# Designing a minibinder for a clostridial DUF3848 protein

The starting design is a helical minibinder of 70 residues, set against a DUF3848 domain-containing protein from Clostridia.

Target: MTLEQLNTALYEKVYAEQQEFISLLKTMTPENIIQYAYELVIREDILLSLEENDLNAKQCKALLREKKPLDKLFLAWEKHEGEHMNEIRDCIENKANELINAVRVKSERDSR

Starting design: MERELLLGIAILKLYARPRGDRLSYEEIIERAARVLRYFFPEEEVDEILDEALRPFPEAREEFRRRRRRR

This is the structural model for those sequences.
Amino acid sequence: MTLEQLNTALYEKVYAEQQEFISLLKTMTPENIIQYAYELVIREDILLSLEENDLNAKQCKALLREKKPLDKLFLAWEKHEGEHMNEIRDCIENKANELINAVRVKSERDSR
Amino acid sequence: MERELLLGIAILKLYARPRGDRLSYEEIIERAARVLRYFFPEEEVDEILDEALRPFPEAREEFRRRRRRR
Repeated sequence: MTLEQLNTALYEKVYAEQQEFISLLKTMTPENIIQYAYELVIREDILLSLEENDLNAKQCKALLREKKPLDKLFLAWEKHEGEHMNEIRDCIENKANELINAVRVKSERDSR
Repeated sequence: MERELLLGIAILKLYARPRGDRLSYEEIIERAARVLRYFFPEEEVDEILDEALRPFPEAREEFRRRRRRR
């Protein structure tokens, strides 16, 4: 299979998996569907990314071997996003250090 | 309709959240509409989005203008 054929096959497999997920959601009330809204939107983003960006042959084949590659990709995203609080901590620390340094620089100027 | 509106608001807000590059209002509405059309007829999706856009009057008017052209 060519690289283009592999990426098309992968997209089609992930698309079909998403349609199965949507079919399950259609059996629920809108109130219950809300509990899955985040997952639904992220799954749509994954589909868009696979449509717009090609993977290499090894990557395509690895995902095509999975029974539910979209599930695997969502879980990988969820794990990656779980590190979000470390990024928040880093932002807080960096801004606090900037404010400390600004005070130090001002104090040094004033004592001159 | 109340429950459908809540789902529409939830999906609209998820696309409105920062995602690296910010989506334009048109892109946010278009993606939310695509997802809502999985569950509801197009006319109902338009009603849901019109109501969900109440806090954003300029976007709401542009949405209504485009809706009239269809």

The binder's first two helices lie on a mostly helical target surface. Helix 1 runs along the target's Pro30, Ile34 and Val41, while helix 2 covers its Ile22, Leu25 and Leu40. Salt bridges reach the target's Glu31 and Asp45.

Every structure and binding outcome here is computed by a predictive model, not measured. Each variant is built on, and compared with, the best design so far, called the template.

## The two contact helices

Binder Leu14 rests on the target's Ala37, Tyr38 and Val41, and binder Phe39 on its Leu25, Lys26, Ile33 and Leu40. Is leucine 14 to phenylalanine, with phenylalanine 39 to histidine, good or bad for binding?

Prediction: Very bad. The model cannot place this variant with confidence. Crowding at 14 or polarity at 39 could be responsible.

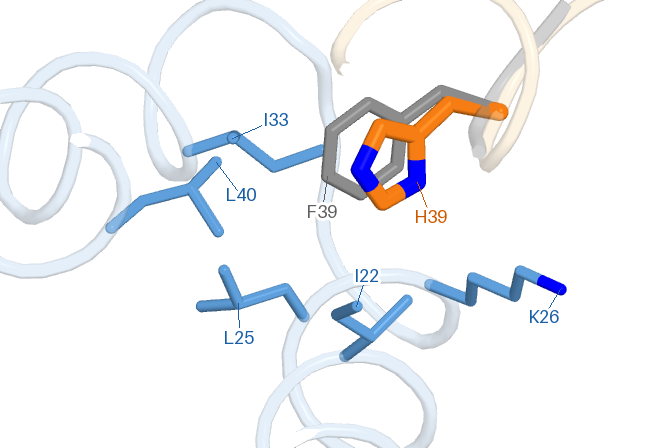
Phenylalanine 39 to histidine, overlaid on the template's pose near target Leu25, Ile33 and Leu40, with the old side chain gray, the new one orange and target residues blue. Throughout, dashed lines are the polar contacts of just the one model drawn; the description keeps to bonds found in a majority of the models.

Binder Tyr38 lies against the target's Ile22 and Glu44, hydrogen-bonding to the latter. What happens to binding with tyrosine 38 to glutamate?

Prediction: It likely drops sharply. Glu38 keeps Ile22 and makes a backbone hydrogen bond with target Lys26, but loses Glu44, which probably repels it. Binder Leu7 also leaves target Pro30.

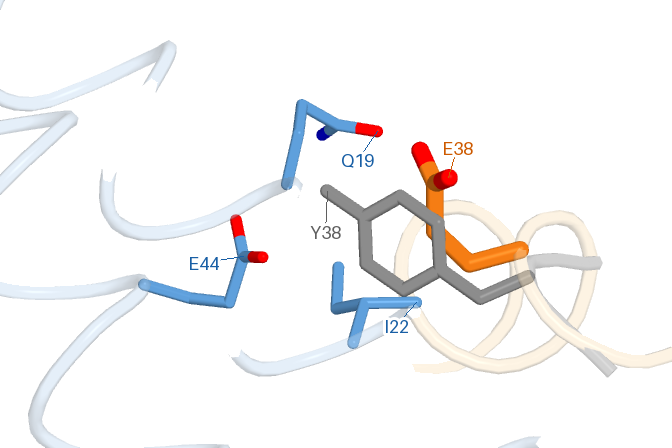
Tyrosine 38 to glutamate, near target Gln19, Ile22 and Glu44.

Binder Phe39 covers the largely hydrophobic patch around target Leu25, Ile33 and Leu40. Would phenylalanine 39 to asparagine, alone, disrupt binding?

Prediction: Yes, severely. No reliable pose emerges. A small polar amide is presumably a poor cover for these greasy side chains.

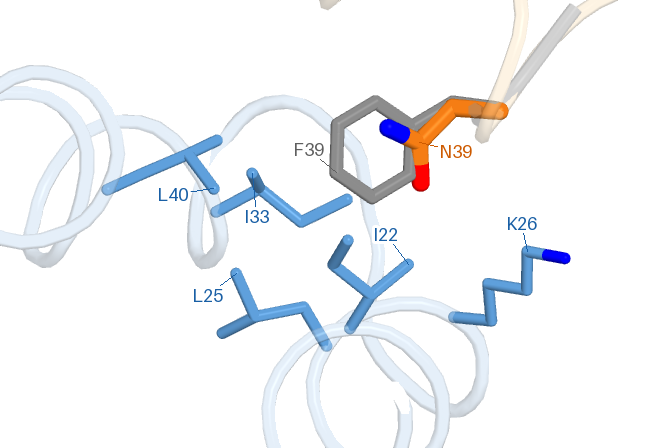
Phenylalanine 39 to asparagine, overlaid on the template's pose near target Leu25, Ile33 and Leu40.

Binder Arg3 forms a salt bridge with target Glu31, and binder Leu14 touches target Ala37, Tyr38 and Val41. Would arginine 3 to glutamate, with leucine 14 to isoleucine, hurt how the binder sticks?

Prediction: No, it should help, and this variant becomes the template. Ile14 keeps the same partners. Glu3 touches Pro30 and Glu31 but puts like charges together, so the contacts do not readily explain the gain, and neither edit can claim it alone.

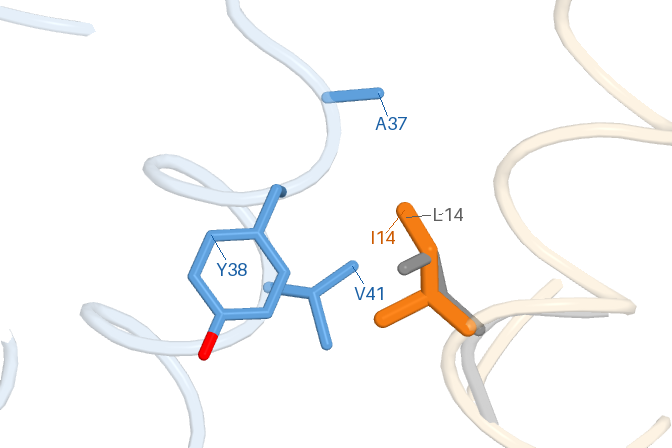
Leucine 14 to isoleucine, beside target Ala37, Tyr38 and Val41.

Binder Tyr15 leans on target Val41, while binder Phe39 occupies the Leu25 patch. Does tyrosine 15 to leucine, with phenylalanine 39 to asparagine, make the binder stickier?

Prediction: No, far less sticky, with no dependable pose. Asn39 did similar damage alone, so this says little about Leu15.

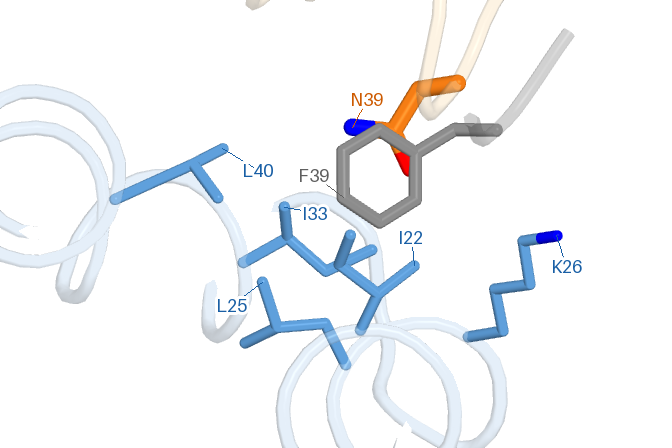
Phenylalanine 39 to asparagine, near target Leu25, Lys26, Ile33 and Leu40.

## Around Pro30 and away from the interface

Binder Phe40, in a loop, sits against target Pro30. How would binding shift with phenylalanine 40 to tryptophan?

Prediction: It would likely weaken. Trp40 still reaches Pro30, but binder Leu7 no longer does. The larger ring may displace its neighbor.

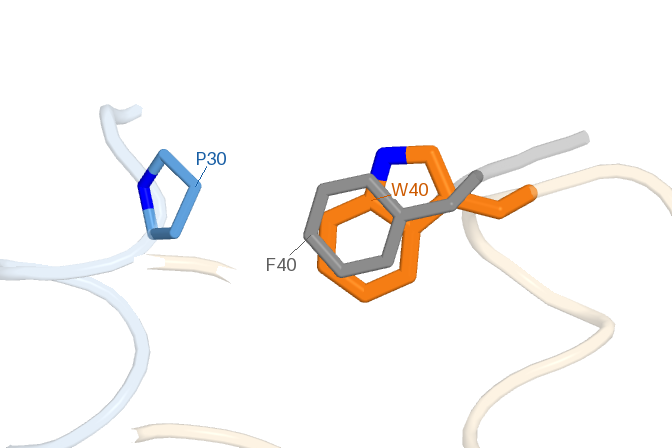
Phenylalanine 40 to tryptophan, beside target Pro30.

Binder Arg66, in helix 4, has no lasting contact with the target. Is arginine 66 to leucine good or bad for binding?

Prediction: Neither. Leu66 also stays clear of the target, which likely explains the indifference. The template keeps arginine.

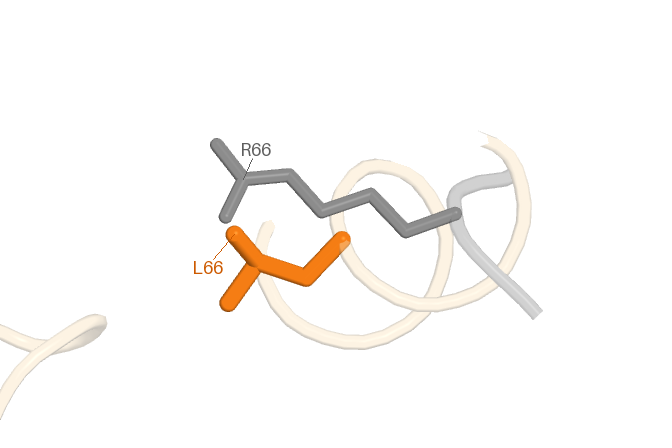
Arginine 66 to leucine, with no target residue near enough to show.

Binder Glu3 touches target Pro30 and Glu31, and binder Leu6 grazes target Ile34. What happens to binding with glutamate 3 to aspartate and leucine 6 to isoleucine?

Prediction: It likely goes down. Asp3 keeps both partners and the like-charge pairing. Ile6 settles onto Ile34 and binder Ile11 meets target Val41, but binder Leu7 loses Pro30. That loss may outweigh the gains, though either edit could cause it.

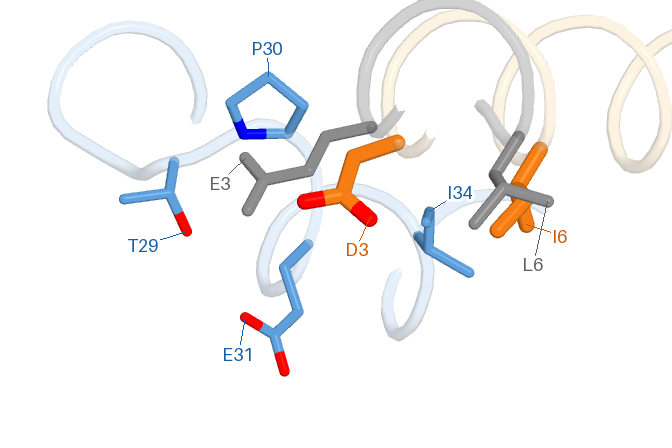
Glutamate 3 to aspartate and leucine 6 to isoleucine, near target Pro30, Glu31 and Ile34.

Binder Leu7 nestles among target Pro30, Ile33 and Ile34. Would leucine 7 to isoleucine disrupt binding?

Prediction: Yes, binding is expected to suffer. Ile7 keeps all three partners, but binder Glu4 and Phe40 lose Pro30, and Glu3 stops packing against target Glu31. Branching nearer the backbone may shift the fit, and new helix 2 contacts with target Ile22 and Glu44 do not compensate.

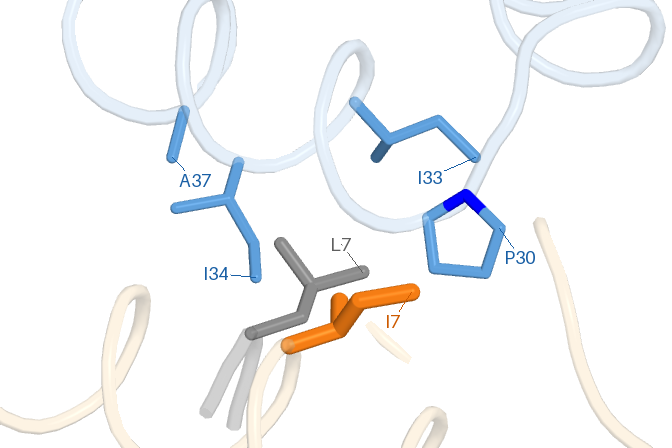
Leucine 7 to isoleucine, among target Pro30, Ile33 and Ile34.

## The Val41 side and outlying positions

Binder Leu6 only brushes target Ile34, while binder Tyr15 rests on target Val41. Would leucine 6 to isoleucine, with tyrosine 15 to arginine, hurt how the binder sticks?

Prediction: Yes, badly, and the pose becomes uncertain. Arginine may replace the ring poorly despite the acidic target residues nearby, but Ile6 could share the blame.

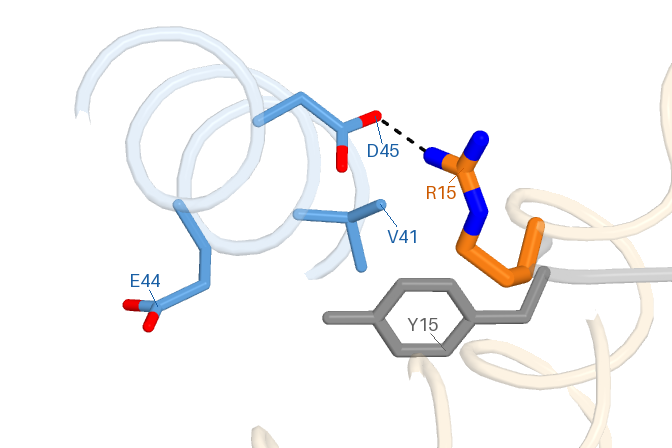
Tyrosine 15 to arginine, near target Val41, Glu44 and Asp45.

The binder's Tyr15 and Phe39 cover target Val41 and the Leu25 patch, respectively. Does tyrosine 15 to asparagine, with phenylalanine 39 to leucine, make the binder stickier?

Prediction: No, much less sticky. Asn15 hardly reaches Val41, Leu39 only skims target Lys26, Ile33 and Leu40, and binder Phe40 loses Pro30. Both replacements look too small, though their effects cannot be separated.

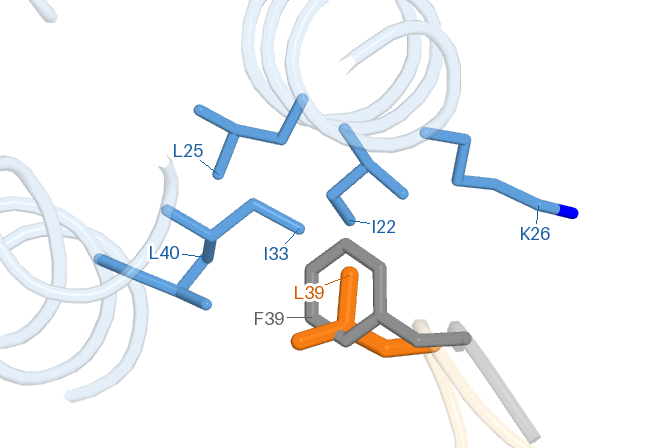
Phenylalanine 39 to leucine, near target Leu25, Lys26, Ile33 and Leu40.

Binder Arg31 forms a salt bridge with target Asp45. How would binding shift with arginine 31 to lysine?

Prediction: It would probably not shift. Lys31 keeps the bridge, suggesting that either positive side chain serves. The template is unchanged.

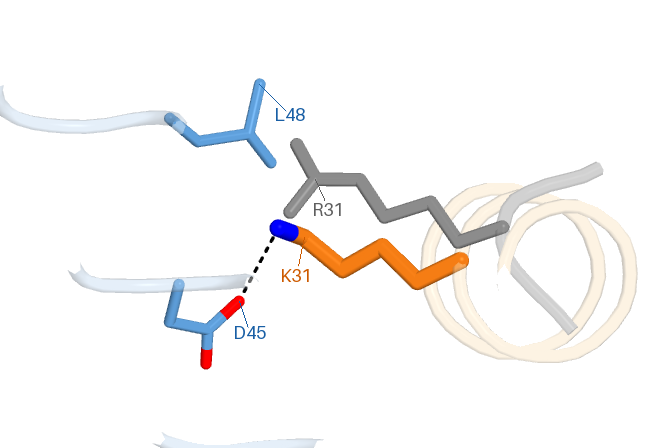
Arginine 31 to lysine, near target Asp45 and Leu48.

Binder Arg67, in helix 4, has no regular partner on the target. Is arginine 67 to valine good or bad for binding?

Prediction: Neither, probably because Val67 also lies outside the interface. The edit is not kept.

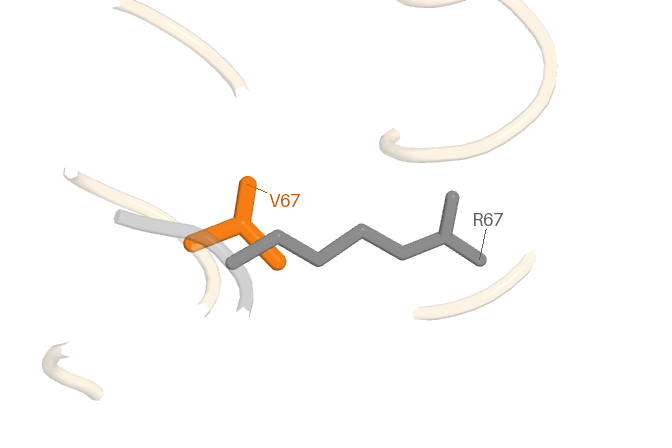
Arginine 67 to valine, with no target residue near enough to show.

## The Leu40 contact and the interface rim

Binder Arg17, in a loop, grazes the target's Tyr38, and binder Val35 touches its Leu40. What happens to binding with arginine 17 to glutamate and valine 35 to threonine?

Prediction: It likely goes up, and both edits enter the template. Glu17 makes no stable target contact, while Thr35, similar to valine in shape, keeps Leu40. Binder Arg19 now lies against target Ile42 and Trp77. That may explain the gain, but which edit brings it about is unknown.

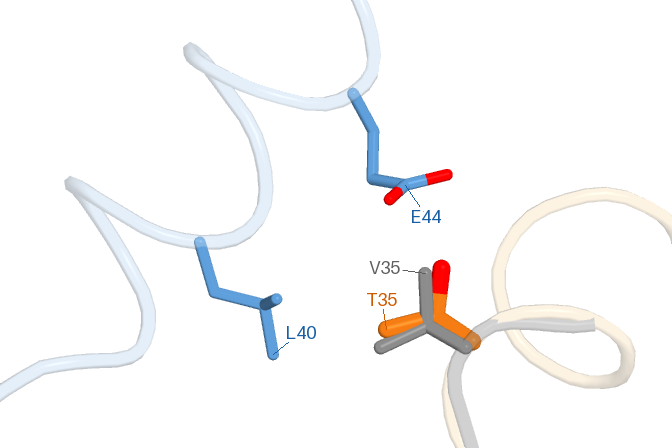
Valine 35 to threonine, near target Leu40 and Glu44.

Binder Leu6 makes only glancing contact with target Ile34. Would leucine 6 to arginine disrupt binding?

Prediction: No, it should enhance binding, and the template takes it on. Arg6 forms a salt bridge with target Glu31. It plausibly trades a marginal contact for the charge pairing that Arg3 once supplied.

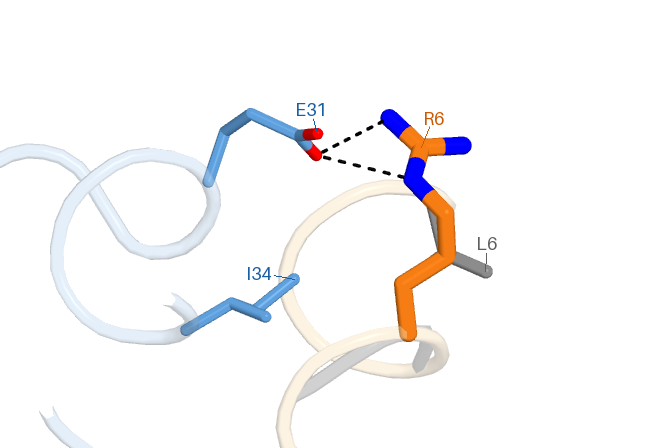
Leucine 6 to arginine, near target Glu31 and Ile34.

Binder Thr35 touches target Leu40, and binder Phe40 touches target Pro30. Would threonine 35 to isoleucine, with phenylalanine 40 to tryptophan, hurt how the binder sticks?

Prediction: Yes, greatly. Ile35 adds target Val41 and Glu44, and binder Tyr15 and Arg34 gain polar bonds to target Asp45 and Glu44, respectively. However, Trp40 and binder Leu7 both lose Pro30, and the Arg6 salt bridge breaks. The binder may be tipping away from that end. Trp40 was unfavorable alone, so the share due to Ile35 is unclear.

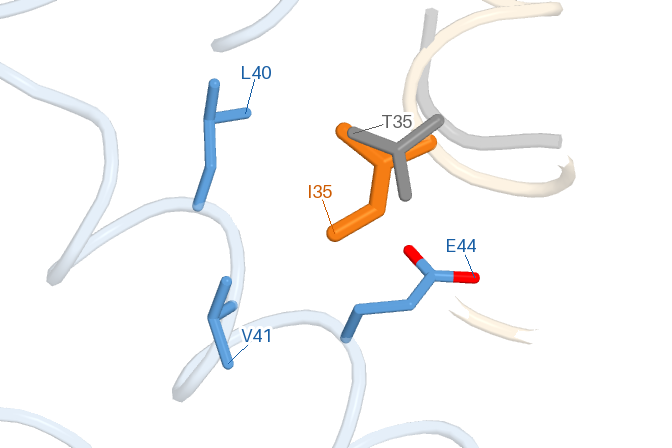
Threonine 35 to isoleucine, near target Leu40, Val41 and Glu44.

## The resulting interface

The best design carries Glu3, Arg6, Ile14, Glu17 and Thr35. It is predicted to bind far better than the start, with a confidently modelled interface in which Glu3 hydrogen-bonds to the backbone of target Glu31.

Final design: MEEELRLGIAILKIYAEPRGDRLSYEEIIERAARTLRYFFPEEEVDEILDEALRPFPEAREEFRRRRRRR

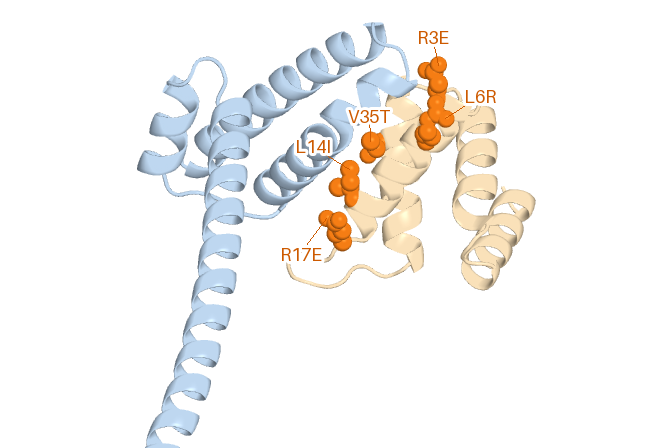
The final complex, with the target pale blue, the binder pale orange and side chains that differ from the start as orange spheres.

The predictions favor a hydrophobic center with closely fitted side chains. Binder position 39 suits phenylalanine over target Leu25, Ile33 and Leu40, and position 38 suits tyrosine against target Ile22 and Glu44. Binder Leu7 and Phe40 should both stay on target Pro30. Binder Ile14 and Tyr15 cover target Val41 and binder Thr35 meets target Leu40, though these positions were changed only in pairs.

At the rim, the predictions favor positive side chains facing the target's acids: arginine at binder position 6 for Glu31, and Arg19 with arginine or lysine at 31 for Asp45. They disfavor smaller or polar residues at 39, glutamate at 38, isoleucine at 7, tryptophan at 40, and new contacts gained at the expense of target Pro30.